Client: Which surface of the archaeal ribonuclease VapC does this nanobody cover?

Target: MRVYVDVNVIYYHLTDNPEFSDRATDLLEEHYGSMITSSLTVWQLYILLRRLNRKGTFNLMEILPELGIRVVPLTPEILMEAERIEKLDFDDAIHYATMRKHGVKKILSNDGDFDKIEEIERVF

Starting binder: QLQLVESGGGLVQAGGSMRLSCAASGSIFLRYMGWHRQAPGKQRELVAAILVDSTNYDDSVKGRFTISRDNTKNTVYLQMNSLKVEDTAVYYCARGRPKGYDFKYWGQGTQVTVSS

Consultant: A largely helical patch, where the target's hydrophobic L14, L28, Y32, F58, I63 and L67 mix with its acidic D16, D22, E29 and E66. Numbering is sequential along each chain, not by an antibody scheme. All structures and binding effects here are computed and would need confirming by experiment.

Client: The binder's L51, in CDR2, rests against target E66. How does L51F alter recognition of the target?

Consultant: Predicted recognition is about the same, so the starting binder remains the template, the best design so far. The ring adds target L67 and binder R31 reaches target H13, but binder S54 loses E66. The gains and losses may cancel.

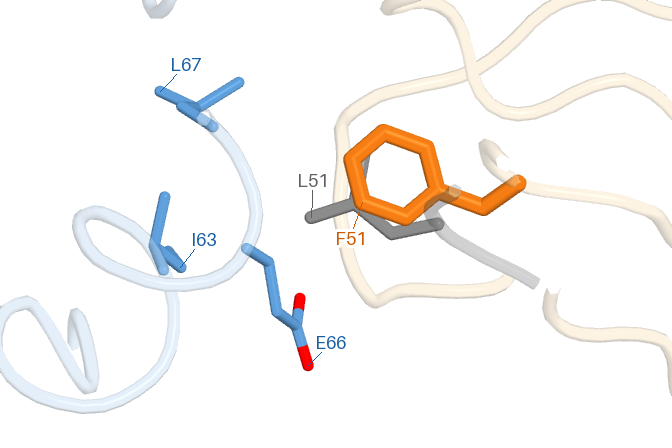
L51F beside target I63, E66 and L67, with the old side chain gray, the new one orange and target residues blue. Here and below, any dashes link polar atoms that lie close in one sampled model; the text follows the consensus of the predictions, so the two can differ.

Client: Binder L30, in CDR1, nestles among target L28, E29, Y32 and L67, and its backbone hydrogen-bonds to H13. Does L30Y weaken or strengthen the association?

Consultant: It is predicted to weaken it. The mutant has no reliable modelled placement, so I can only infer that tyrosine is too bulky or polar for this pocket.

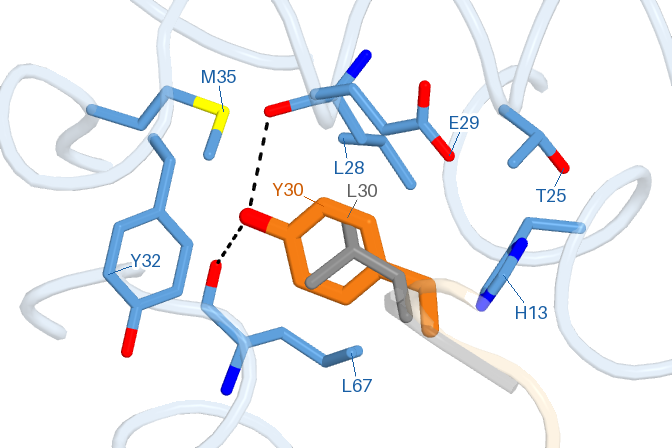
L30Y among target H13, L28, E29, Y32 and L67.

Client: So if I introduce L30H in that same pocket, does binding go down?

Consultant: Yes, predicted binding drops, and leucine stays. The pose is again uncertain, but a polar ring is probably a poor partner for the target's leucines.

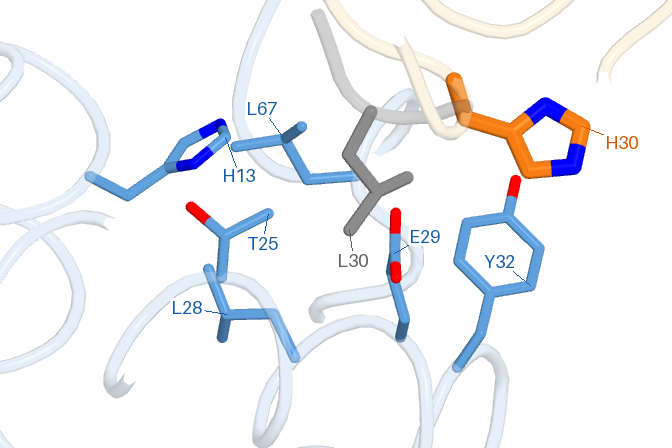
L30H laid onto the template's pose, with target H13, L28, Y32 and L67.

Client: Binder S54, in CDR2, touches and hydrogen-bonds to target E66. Hypothetically, would S54L make binding worse or better?

Consultant: Better, by prediction, and this mutant becomes the template. Leucine lies against E66 and bonds to it through the backbone. Binder D53 gains a backbone bond to E66 too, although that brings like charges close. The larger nonpolar surface and backbone bonding may outweigh the repulsion.

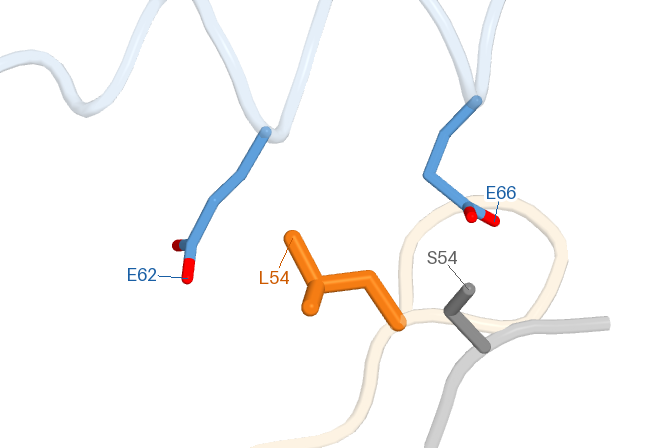
S54L beside target E62 and E66.

Client: Binder G100, in CDR3, only grazes target N53. We are deciding which designs to keep, so should G100D bind worse than the template?

Consultant: No, it is expected to bind about as well, and glycine stays. Aspartate also just brushes N53, apparently finding no partner for its charge.

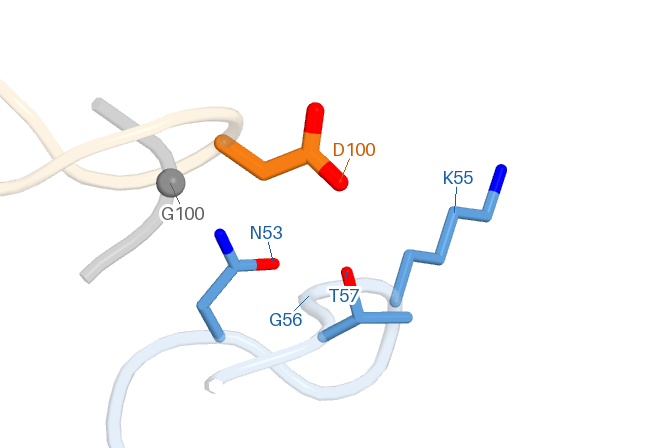
G100D near target N53, K55, G56 and T57.

Client: Back to binder L30, among target L28, E29, Y32 and L67. What happens to binding if we go with L30M?

Consultant: Nothing really; modelled binding is roughly unchanged, and the template keeps leucine. Methionine preserves those contacts and the backbone bond to target H13, suggesting that a flexible, nonpolar chain fits where the polar rings do not.

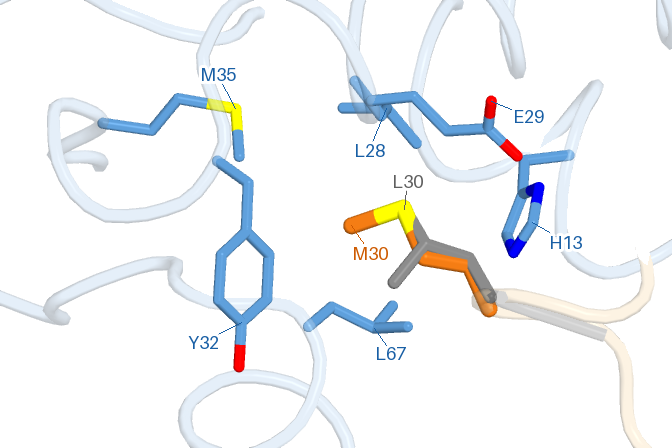
L30M among target H13, L28, E29, Y32, M35 and L67.

Client: In this template, Y105 of the binder's CDR3 scarcely reaches target D16. How does Y105W alter recognition?

Consultant: Computed recognition is essentially unchanged, so tyrosine stays. The larger ring does lie against D16, but an aromatic face probably gains little from a carboxylate.

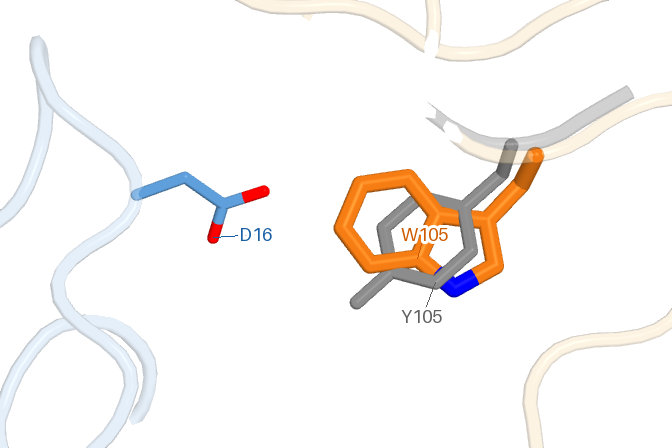
Y105W beside target D16.

Client: Binder Y101, also in CDR3, has only a glancing contact with target N59. Does Y101P weaken or strengthen the association?

Consultant: It strengthens the predicted association and joins the template. Proline sits against target R54. The binder's own Y32 now hydrogen-bonds to target T57 and contacts both T57 and F58, while binder L54 loses its backbone bond to E66. Proline restricts the backbone, so it may hold CDR3 in a shape that lets neighbouring residues engage.

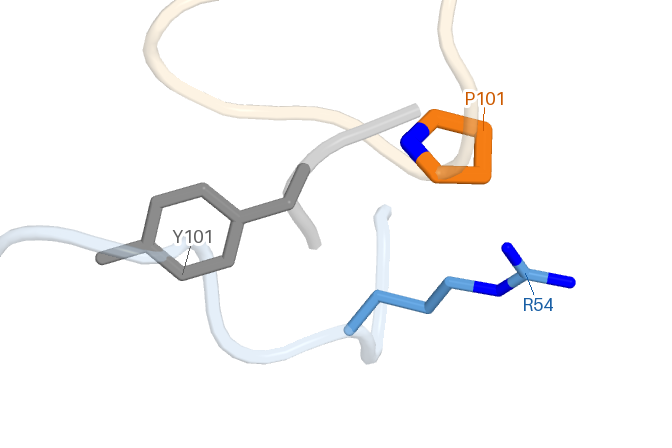
Y101P near target R54, with the old binder laid onto the new pose.

Client: Binder L54 now lies across target F58, E62 and E66. If I restore serine with L54S, does binding go down?

Consultant: Yes, predicted binding drops sharply, so leucine stays. Serine hardly reaches E66, the pose shifts, and binder Y32 loses its hold on target T57 and F58. Leucine's bulk seems to brace this side of the interface.

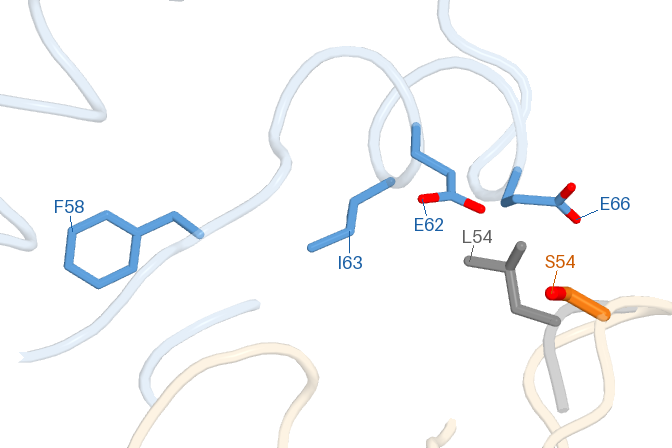
L54S beside target F58, E62, I63 and E66.

Client: Binder L30 still sits among target L28, E29, Y32 and L67. Would L30Y make the present template worse or better at binding?

Consultant: Far worse, according to the prediction. No dependable pose emerges, and the changes adopted elsewhere apparently do nothing to help this pocket accept tyrosine.

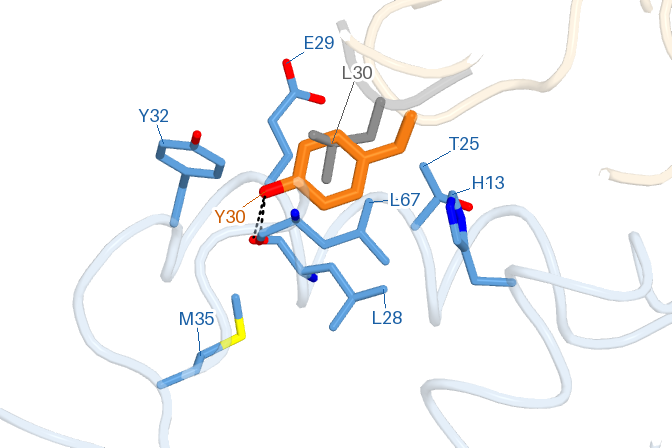
L30Y with target H13, T25, L28, E29, Y32 and L67.

Client: Binder L51 now touches target F58 and I63. Should the L51R mutant bind worse than the template?

Consultant: Yes, it is expected to bind much worse, and we keep leucine. Its contacts cannot be assigned with confidence. Since phenylalanine is tolerated in the starting binder, burying a charge against hydrophobic residues is a likelier problem than size alone.

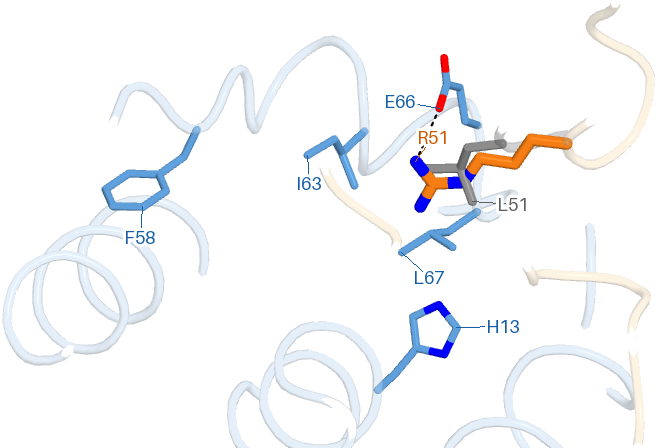
L51R among target H13, F58, I63, E66 and L67.

Client: What happens if we go with L30Q, replacing the binder leucine that meets target L28, E29, Y32 and L67?

Consultant: Predicted binding gets much weaker, so the template stands. There is no trustworthy pose to inspect. Glutamine is close to methionine in size and flexibility, which points to polarity as the liability.

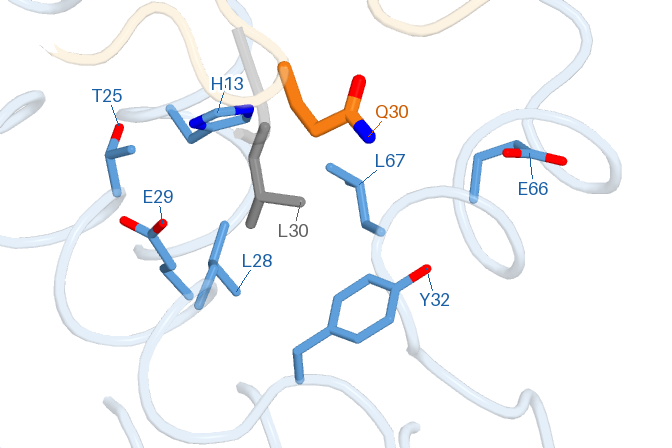
L30Q among target H13, L28, E29, Y32 and L67.

Client: Binder K99, in CDR3, contacts target L14, L49 and I63, pairs backbones with L14, and hydrogen-bonds to the backbone of F58. How does K99Y alter recognition?

Consultant: Predicted recognition improves greatly, making this the template. Tyrosine keeps both hydrogen bonds and the packing with L14 and L49, trading I63 for target G56. Elsewhere, binder L54 picks up I63, binder R31 gains salt bridges to target D26 and E29, and binder R95 loses its bridge to D16. The ring probably suits these leucines better than a charged chain does, while still offering a hydrogen-bond donor.

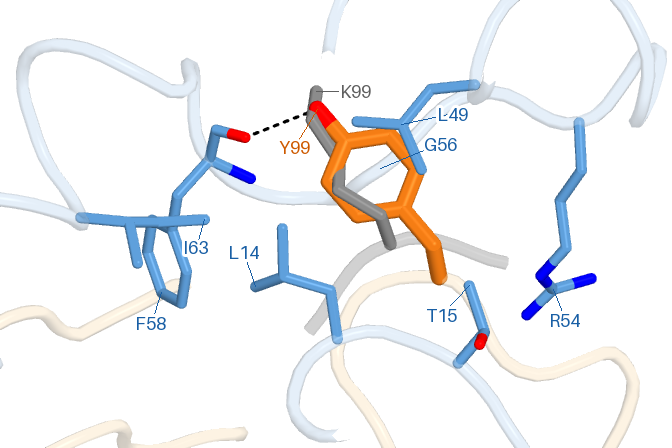
K99Y among target L14, L49, G56, F58 and I63.

Client: Binder R31, in CDR1, has those bridges to target D26 and E29 and leans on T25. Does R31Y weaken or strengthen the association?

Consultant: It is predicted to strengthen it, and the change is carried forward. Tyrosine keeps T25 and gives up both bridges, while binder G100 gains a backbone-to-backbone bond with target L14. Exposed salt bridges often contribute little, so better seating of CDR3 may matter more, though the local contacts alone don't explain the gain.

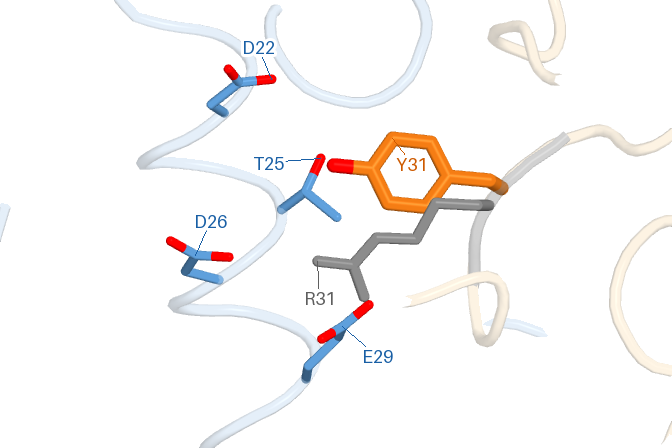
R31Y beside target D22, T25, D26 and E29.

Client: Binder R97, in CDR3, hydrogen-bonds to the backbones of target H13, T15 and S21, lying against the latter two. It also bonds to T25 and forms a salt bridge with D22. If I introduce R97Q, does binding go down?

Consultant: Yes, computed binding drops, so arginine stays. Glutamine bonds to H13 and touches target H13, L14 and D16, while binder P98 and Y99 gain contacts with target I63 and T15, respectively. That apparently cannot replace arginine's charge and fan of hydrogen bonds.

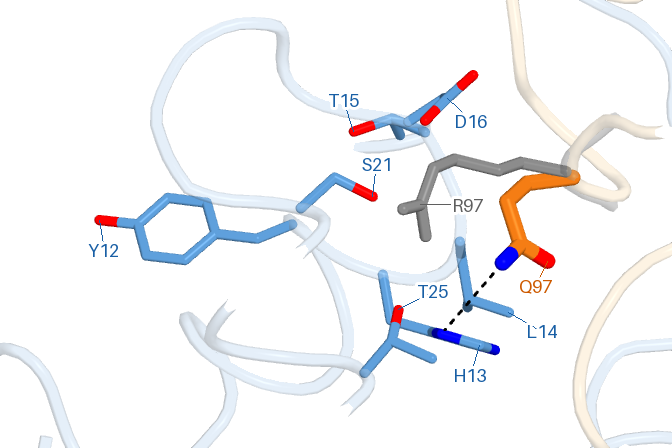
R97Q among target H13, L14, T15, D16, S21 and T25.

Client: Given that same network around binder R97, would R97S make binding worse or better?

Consultant: Far worse in the predictions, leaving the template as it is. Serine bonds to the backbone of target H13 and touches D16, and binder P98 again gains I63. Serine is probably too short to fill the site even as well as glutamine.

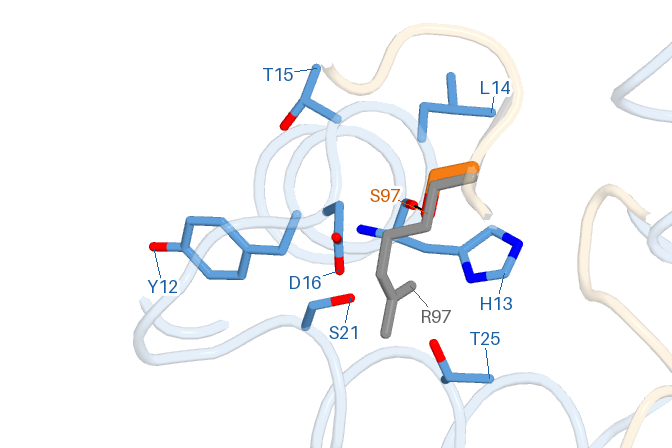
R97S among target H13, T15, D16, S21 and T25.

Client: Binder Y99 lies against target L14, L49 and G56, bonds through its backbone to L14 and R54, and hydrogen-bonds to the backbone of F58. Should Y99L bind worse than the template?

Consultant: Yes, it is expected to bind worse, so tyrosine stays. Leucine keeps its backbone bonds and contacts target L14, L49, F58 and I63, but loses G56 and the bond to F58. Binder P98 gains target H13, while binder Y32 loses T57 and F58. With both lysine and leucine ranking below tyrosine, the site seems to prefer a ring combined with a polar tip.

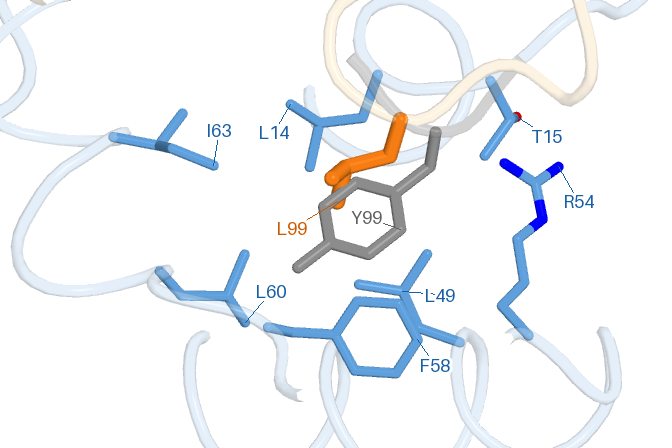
Y99L among target L14, L49, R54, F58 and I63.

Client: Which design ranks best overall?

Consultant: R31Y+S54L+K99Y+Y101P, which has a confidently modelled interface and is predicted to bind far better than the starting binder.

Its sequence: QLQLVESGGGLVQAGGSMRLSCAASGSIFLYYMGWHRQAPGKQRELVAAILVDLTNYDDSVKGRFTISRDNTKNTVYLQMNSLKVEDTAVYYCARGRPYGPDFKYWGQGTQVTVSS

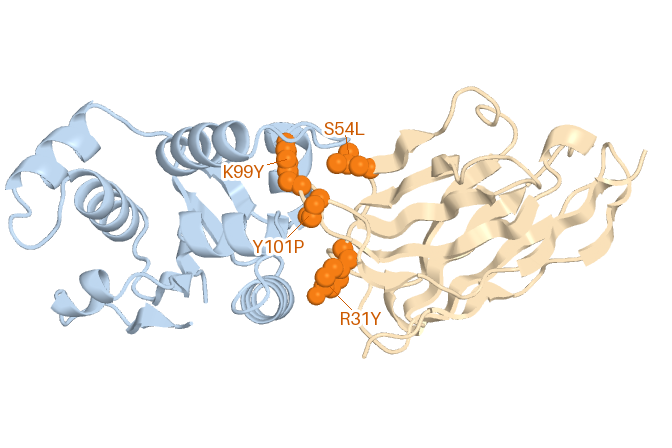
The whole final complex, with the target pale blue, the binder pale orange and the side chains of R31Y+S54L+K99Y+Y101P as orange spheres.

Client: What does this target want from a binder?

Consultant: The predictions favor hydrophobic anchors combined with hydrogen bonds to the target's backbone. In the binder's CDR1, that means leucine or methionine at 30 for the pocket around target L28 and L67, and tyrosine at 31 against T25. In CDR2, it means a nonpolar residue at 51 and leucine at 54, covering target F58 and I63. In CDR3, they favor arginine at 97 for target D22 and the nearby backbone, tyrosine at 99 beside L14 and L49, and proline at 101 against R54.

They disfavor polar side chains or polar rings at binder position 30, arginine at 51, serine at 54, shorter neutral residues at 97, and lysine or leucine at 99. At the fringe, aspartate at 100 and tryptophan at 105 offer no predicted benefit.